Working through a minibinder against a DUF2493 domain-containing protein

The target is a DUF2493 domain-containing protein from Pseudomonadota, possibly just one domain of it: MQRRDDAPAPIAPLLPTEAQQRAARLAGGHVVIVTGGRDYQDRERVFAALDKAHARKRITLLVHGCCLDKKTGEMIGADRWAHEWAEARGVKPEPHPANWELWGKSAGPMRNSQMARAGAHGCIAFPGGSGTANMIRNAEHHNIPVWRPFG

The starting binder is an 84-residue helical design: SEEFKAEINALFPMALKPIKKQFKKLEKAEGNRKKMKKEYKKARTALIEARQFATQNGISAKTINKATKKYIPLLEKFEKLLKQ

The predicted pose of the binder on its target:
């Protein structure tokens, strides 16, 4: 809680430990973000694109937005297929679920900003809607190259 | 890009409504320790995350503090109540 100093404190800028954590993450391997539609159903295309990227440079951390179906609570869309790919290939997945209950419409964009800020070497974007477009813009803002294998 | 900065900057004002709602729930929970504990955790998380998000995206400390400083005494009040 930030009340220890003499005034209502502003939130501090990015702390040195955050910068060190980001640098360690990027130095520790090859970090790839996946984004795509919640309704993206082509598992084979996700696997093929990730296999191609993985063969070119071994992916060590596979990051995604952990999109969940509201009715079943199960992971869906491109995030699901990327997560399954990571498990099938022995790559560590890093899911980032959005807090829809607390933040409502802001939850997705806030989660996407945090994913990009954490750092990645690349972003692979499958077809999707406004949430996918938002993730792409966040990746670009943080100088993360974006590959769109299917447009 | 200027469009993206505008998009990000709009998220902080949008977050103020959930924050206000959450602090109203916390105030209504006074006198009920179980409810106070639950709502305090949510209110504290909401305020910290929103302020951190705004700072990370270049919103000025002046703007952030103007919108959120009124909630700090409420957190301190309920933190004290819950520690007893």
């Amino acid at each position: 809680m930030q009340r220890r100093d003499d005034a209502p404190a502003p939130i501090a800028p990015l702390l040195p430990t955050e910068a060190q954590q980001r640098a360690a993450r990027l130095a520790g391997g090859h970090v790839v973000i996946v984004t795509g539609g919640r309704d993206y159903q082509d598992r084979e295309r996700v696997f093929a694109a990730l296999d191609k990227a993985h063969a070119r440079k071994r992916i060590t951390l596979l990051v995604h937005g952990c999109c969940l179906d509201k009715k079943t609570g199960e992971m869906i869309g491109a995030d699901r297929w990327a997560h399954e790919w990571a498990e099938a290939r022995g790559v560590k997945p890093e899911p980032h679920p959005a807090n829809w209950e607390l933040w409502g419409k802001s939850a997705g964009p806030m989660r996407n900003s945090q994913m990009a800020r954490a750092g990645a070497h690349g972003c692979i974007a499958f077809p999707g809607g406004s949430g996918t477009a938002n993730m792409i813009r966040n990746a670009e803002h943080h100088n993360i190259p974006v590959w769109r294998p299917f447009g | 890009s200027e469009e993206f900065k505008a998009e990000i900057n709009a998220l902080f004002p949008m977050a103020l409504k959930p924050i206000k709602k959450q602090f109203k729930k916390l105030e209504k929970a006074e006198g009920n320790r179980k409810k106070m504990k639950k709502e305090y955790k949510k209110a504290r998380t909401a305020l910290i995350e929103a302020r951190q998000f705004a700072t990370q995206n270049g919103i000025s400390a002046k703007t952030i503090n103007k919108a959120t400083k009124k909630y700090i005494p409420l957190l301190e009040k309920f933190e004290k109540l819950l520690k007893q």

The site is mostly helical. On the target it runs from E101, L102 and W103 through S106, P109, M110 and S113 to R117, with N134, R137, N138 and H141 alongside. The binder meets it with its first two helices. All the structures and binding effects here come from calculation, and none has been measured. Each step is compared with the template, meaning the best design up to that point.

The first step makes two changes to the binder, M14V and I48M. M14 only grazes target K105 and S106, and I48 grazes target I11. Predicted affinity is lower. V14 packs against K105, M48 has no steady contact, and binder N57 gains a hydrogen bond to target S113, but the salt bridge from binder K42 to target E101 goes. That loss may matter, though neither change can be singled out.

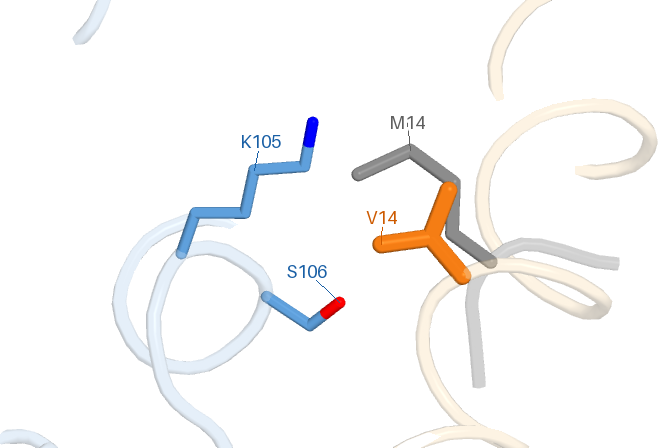
M14V beside target K105 and S106, with the old side chain in gray, the new one in orange and target residues in blue. Throughout, dashed lines are the polar contacts of just the one model drawn; only those that persist from model to model count as bonds in the text.

Next come L11K and K42D. Binder L11 lies against target S106 and P109, and K42 pairs with target E101. Predicted affinity is much lower, and the binder has no reliable placement. Either change could be responsible: one puts a charge on a snug nonpolar contact, and the other sets an acid opposite an acid.

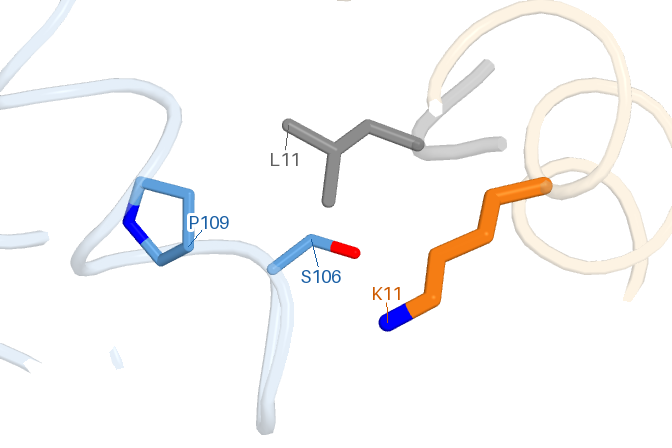
L11K laid onto the template's pose, with target S106 and P109.

Step three combines F4N, A50Q and L75M. Binder F4 packs against target R137, N138 and H141, A50 sits on target W103, and L75 makes no steady contact. The result is far lower predicted affinity, with no trustworthy pose. Two nonpolar contacts turn polar at once, and asparagine probably cannot cover the surface that a phenyl ring does.

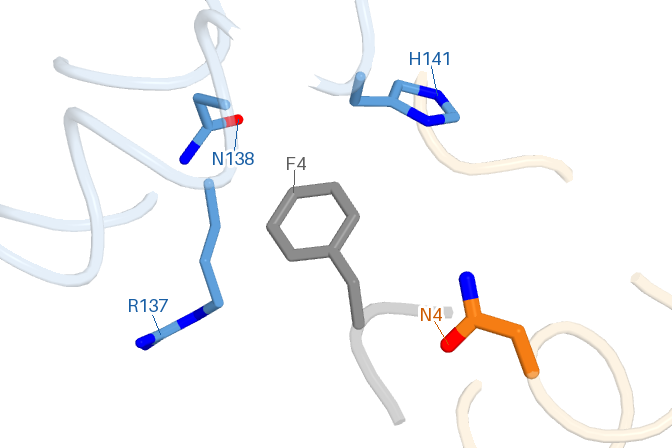
F4N laid onto the template's pose, with target R137, N138 and H141.

F4V, Y40F and A46N follow. Binder F4 has the contacts just described, Y40 is off the interface, and A46 rests on target L102 and W103. Again predicted affinity is much lower and the pose is unresolved. Valine is hydrophobic but short, so it may not reach, while asparagine brings an amide to a greasy patch.

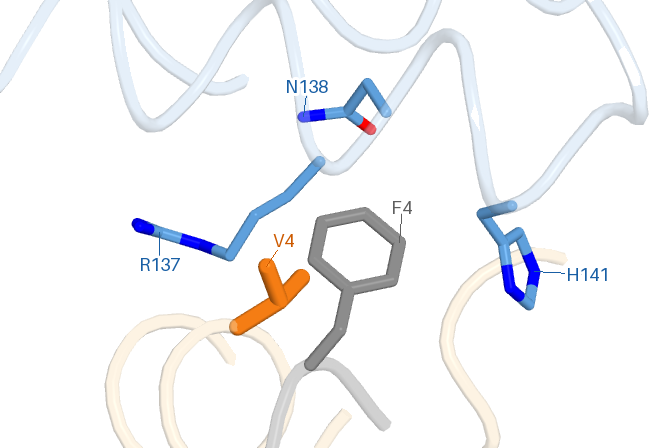
F4V with target R137, N138 and H141.

Step five is L11P alone, replacing the leucine on target S106 and P109. Predicted affinity falls a long way, leaving no dependable complex to inspect. Proline gives up the leucine's reach and also lacks the backbone NH a helix needs, so lost packing and a distorted first helix are both plausible.

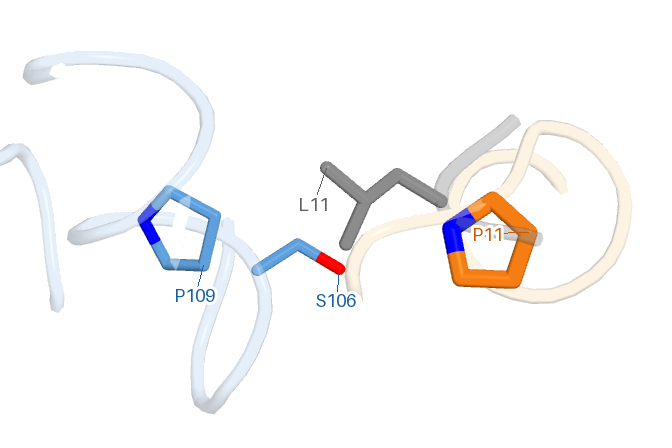
L11P laid onto the template's pose, with target S106 and P109.

Then L11Q, R51K and Q56E go in together. Binder L11 covers target S106 and P109. R51 hydrogen-bonds to the backbone of target A9 and lies on target I11, while Q56 packs on target R117 and makes a backbone hydrogen bond with it. Predicted affinity is far lower, with no settled binding mode. Glutamine keeps a normal helical backbone at position 11, which hints that the nonpolar side chain itself matters, but the other changes cloud that reading.

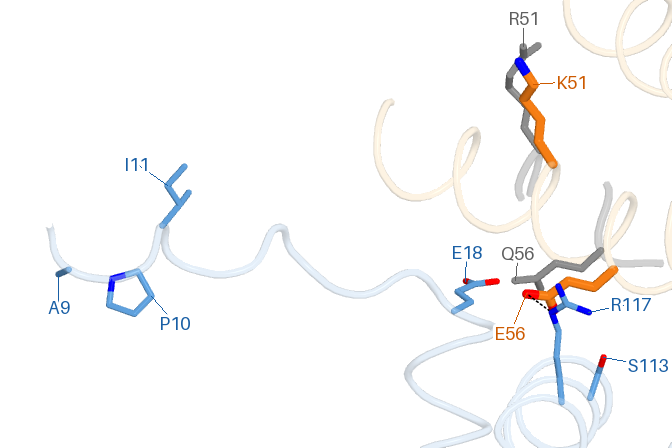
Q56E and R51K with target A9, P10, I11, E18, S113 and R117.

Step seven brings F4K, T55K and E76K. Of the old binder residues, only F4 has steady contacts, with target R137, N138 and H141. This variant has much lower predicted affinity and cannot be placed with confidence. F4K is the natural suspect, since it removes the ring and puts a positive charge beside an arginine.

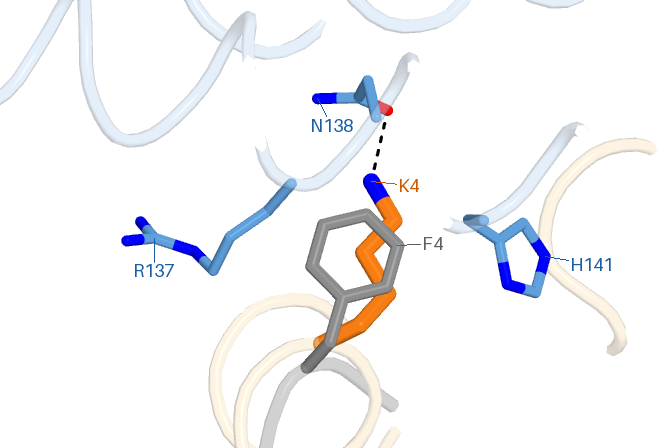
F4K with target R137, N138 and H141.

E79D shortens an acid on the binder's third helix that has no regular partner on the target. Predicted affinity is essentially unchanged. D79 has no partner either, as you might expect of a conservative swap outside the site. Elsewhere, binder Q56 gains a hydrogen bond to target Q114 and binder F53 comes off target S113. The template stays.

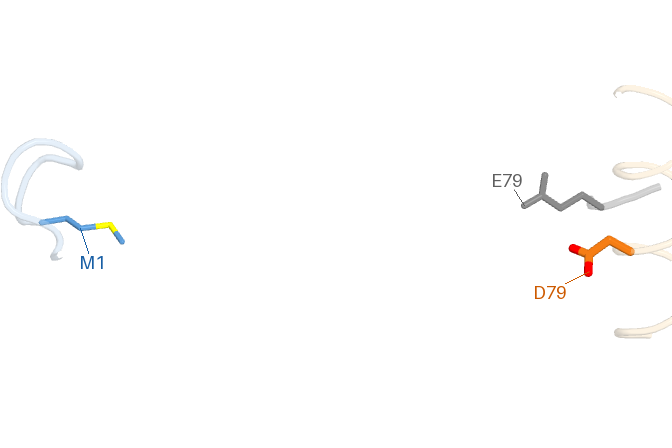
E79D with target M1.

N57G removes a binder side chain that just brushes target S113. Here predicted affinity is lower. G57 has no steady contact, and the pose shifts. Binder E3, P18 and Q52 pick up target R137, L102 and R117 respectively, while binder K42 loses E101 and A46 loses L102. Glycine may loosen this end of the second helix, and the new contacts apparently do not compensate.

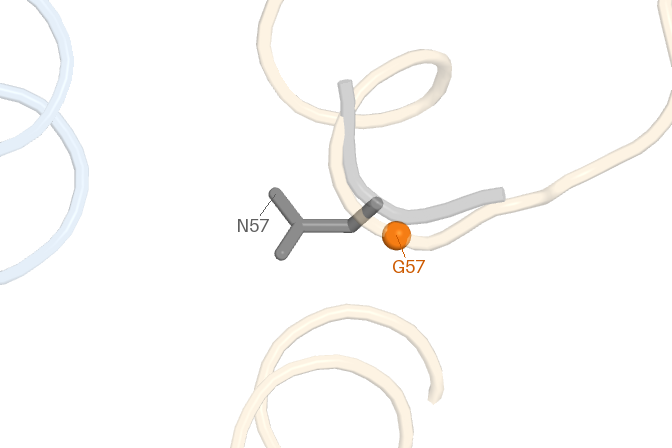
N57G, with the old binder laid onto the new pose and no target residue close enough to draw.

Step ten is A50L, at the binder alanine resting on target W103. Predicted affinity is higher, and this becomes the template. Oddly, L50 makes only a glancing contact with W103. The gains are elsewhere: binder E3 packs and forms a salt bridge with target R137, and N57 hydrogen-bonds to target S113. The larger side chain may adjust how the helices sit, but its own contacts do not explain the result.

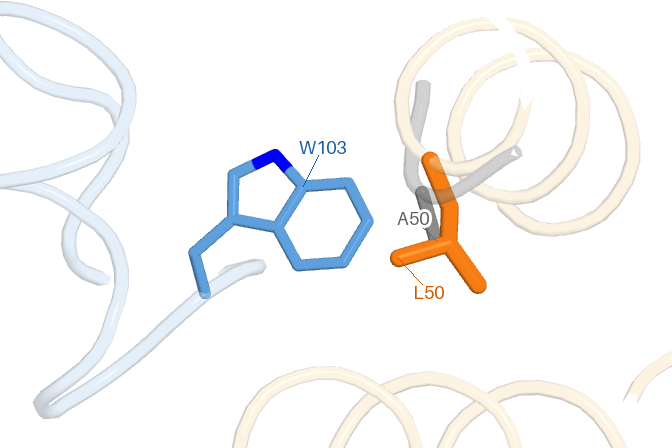
A50L with target W103.

F4E is tried alone, replacing the ring on target R137, N138 and H141. Predicted affinity is far lower, and no convincing pose remains. A glutamate might seem a good partner for R137, but this single change shows it is no substitute. Together with the asparagine, valine and lysine variants, it suggests that the position needs a broad, flat packing surface.

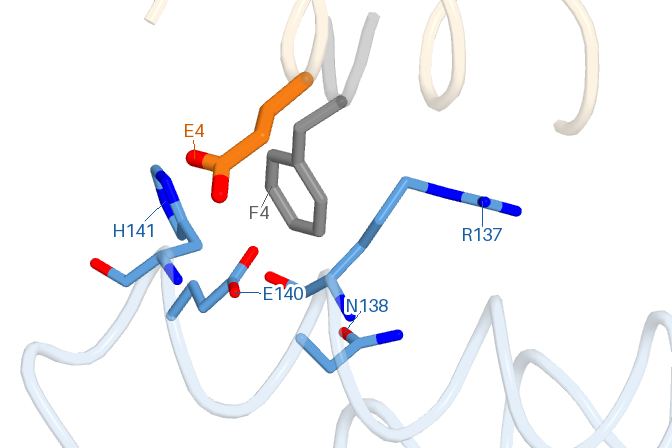
F4E laid onto the template's pose, with target R137, N138, E140 and H141.

A15G and F53A both trim binder side chains. A15 touches target W103, and F53 was seen packing on target M110 and S113 in the starting design. The pair gives much lower predicted affinity and no reliable pose. Losing a whole ring beside M110 seems likelier to hurt than losing a methyl, although this step cannot separate them.

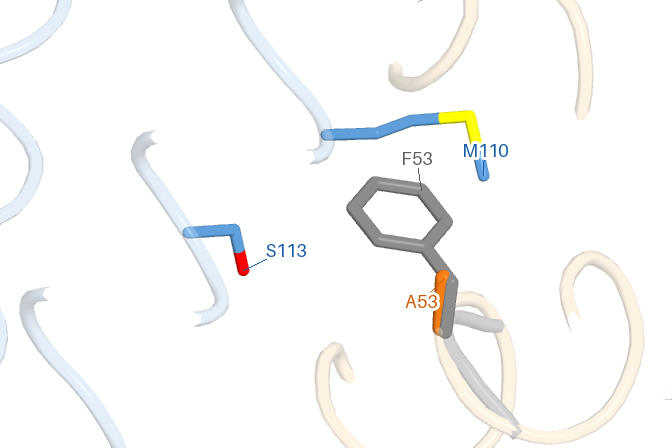
F53A laid onto the template's pose, with target M110 and S113.

Step thirteen is K42Y. In the current template, binder K42 only skims target E101. Predicted affinity holds about level, so the template is kept. Y42 finds no steady partner, the pose shifts, and binder N65 comes to lie on target P8. The lysine appears to contribute little in this background.

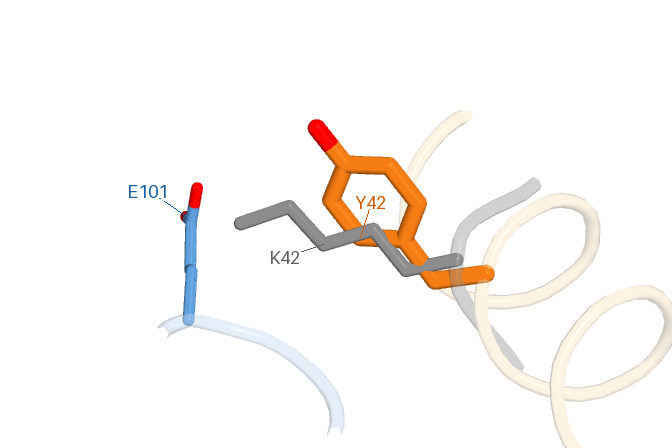
K42Y with target E101.

Now L11E, A15S and Q56E are combined, at the binder residues touching target S106 and P109, W103, and R117 respectively. Predicted affinity comes out far lower. In a shifted pose, E11 forms a salt bridge with target R137, S15 hardly reaches W103, and E56 pairs with R117 and hydrogen-bonds to target H142. Binder F12 and F53 move onto P109 and P18 onto L102, but E3 and F4 both lose R137. New salt bridges can look attractive while, as seems likely here, displacing more useful packing.

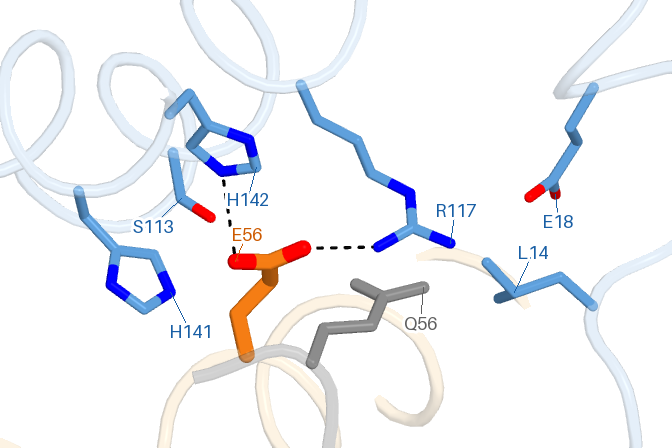
Q56E with target L14, E18, S113, R117, H141 and H142.

R44V and T55F come next. Binder R44 grazes target I11, and T55 has no steady contact. The predicted affinity is lower than the template's. V44 is out of contact, F55 packs on target P10 and I11, and the pose shifts. Added packing near the target's N-terminus does not pay off in this pair, and the contacts do not show why.

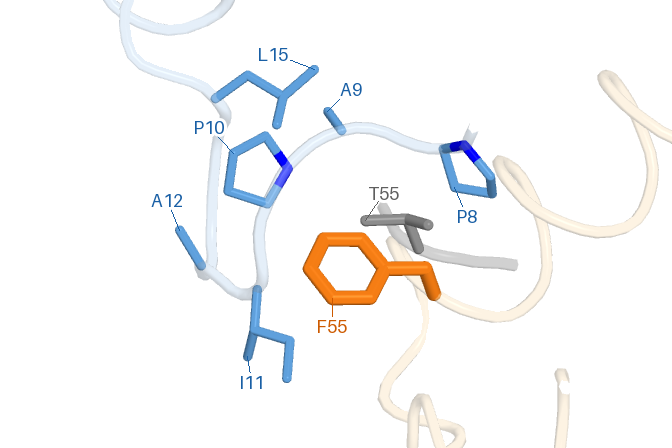
T55F with target P8, A9, P10, I11, A12 and L15.

Step sixteen takes A15G by itself, removing the methyl on target W103. Predicted affinity barely moves, and the template stays. G15 keeps only a faint contact with W103. Binder P18 gains target L102, while E3 loses R137 and N57 loses its bond to S113. Since the glycine is tolerated, F53A probably caused most of the drop in step twelve.

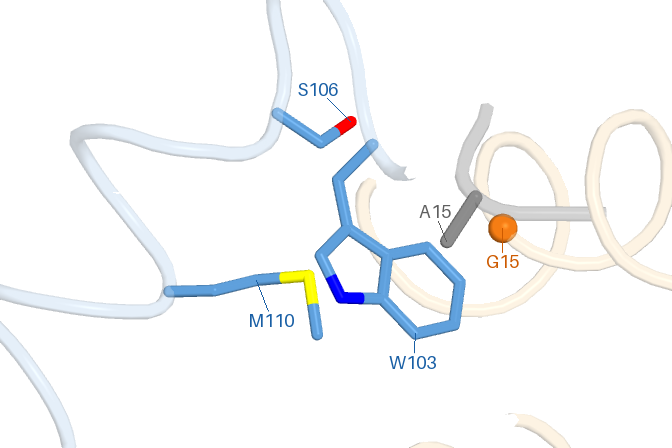
A15G with target W103, S106 and M110.

A46M lengthens the binder residue on target L102 and W103. This gives higher predicted affinity and a new template. M46 keeps both partners, the pose shifts, and binder K42 now packs on L102 too. A flexible nonpolar side chain probably covers this patch more fully than alanine, without the polarity of the asparagine tried earlier.

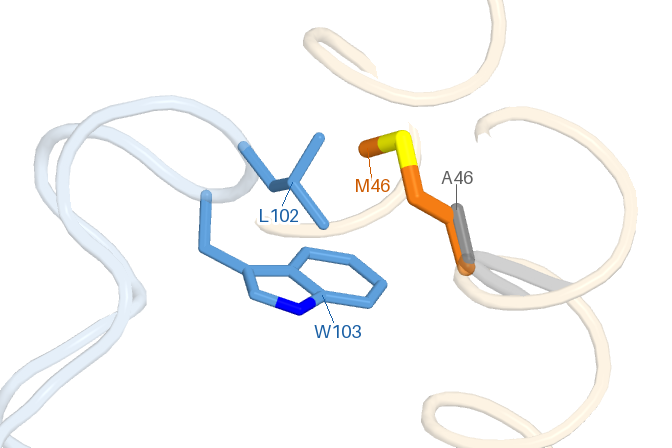
A46M, with the old binder laid onto the new pose, beside target L102 and W103.

A15M and I19L are made together. Binder A15 and I19 both pack on target W103, and A15 also has a backbone hydrogen bond to target S106. Predicted affinity is higher, so both changes carry forward. With the pose shifted, M15 spans W103 and M110, L19 has no steady contact, and binder L50 settles onto W103. The methionine's reach is an appealing explanation, though it is not tested apart from I19L.

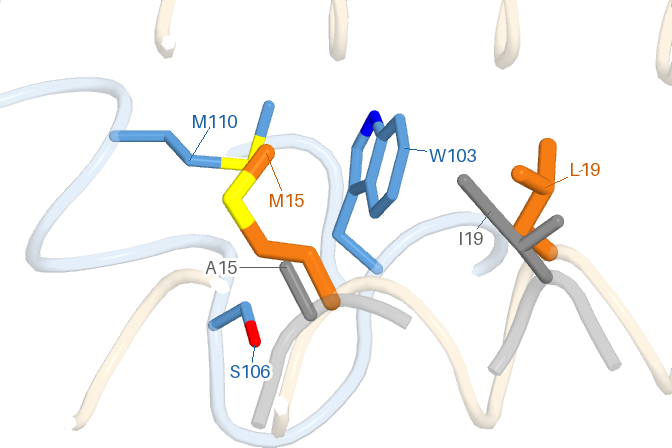
A15M and I19L with target W103, S106 and M110.

Step nineteen combines P13K, Y40F and I72E, all at binder positions without steady target contacts. Predicted affinity is higher, and all three are kept. The new residues make no steady contacts either. The pose shifts, binder F53 loses target M110, and Q56 loses a hydrogen bond to target Q114. The interface contacts do not account for the gain. Removing a proline might regularize the first helix, but that is a guess.

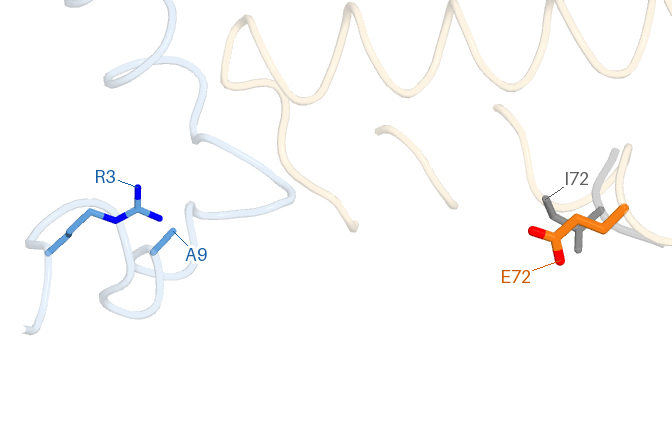
I72E with target R3 and A9.

That makes this the best design overall, with far higher predicted affinity than the start and a confidently modelled interface. It carries P13K, A15M, I19L, Y40F, A46M, A50L and I72E: SEEFKAEINALFKMMLKPLKKQFKKLEKAEGNRKKMKKEFKKARTMLIELRQFATQNGISAKTINKATKKYEPLLEKFEKLLKQ

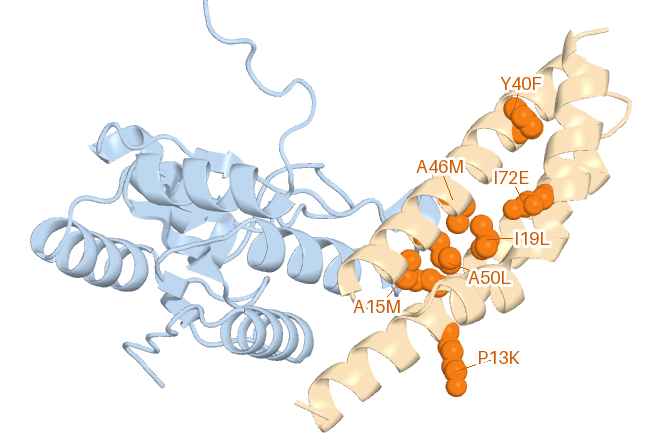
The whole final complex, with the target in pale blue, the binder in pale orange and the side chains that differ from the start as orange spheres.

For this target, the predictions favor an aromatic ring at binder position 4 against target R137, N138 and H141, and a leucine at position 11 against S106 and P109. Every variant replacing either one fares far worse, though only F4E and L11P are tested alone. They also favor larger nonpolar side chains around target L102, W103 and M110: methionine at binder 46, leucine at 50 and, with less direct evidence, methionine at 15. Binder M14 and P18 add packing on target K105 and S106 and on W103. F53 looks worth keeping, even though its contact with M110 does not persist.

Polar contacts surround that packing in the final model. Binder E7 meets target N134 and R137, E49 bonds to W103, Q56 to E18 and R117, and N57 to S113. K42 pairs with target E101 but appears replaceable. The things to avoid, going by these predictions, are small, polar or charged residues at binder 4 and 11, proline at 11, glycine at 57, and trading nonpolar packing for extra salt bridges.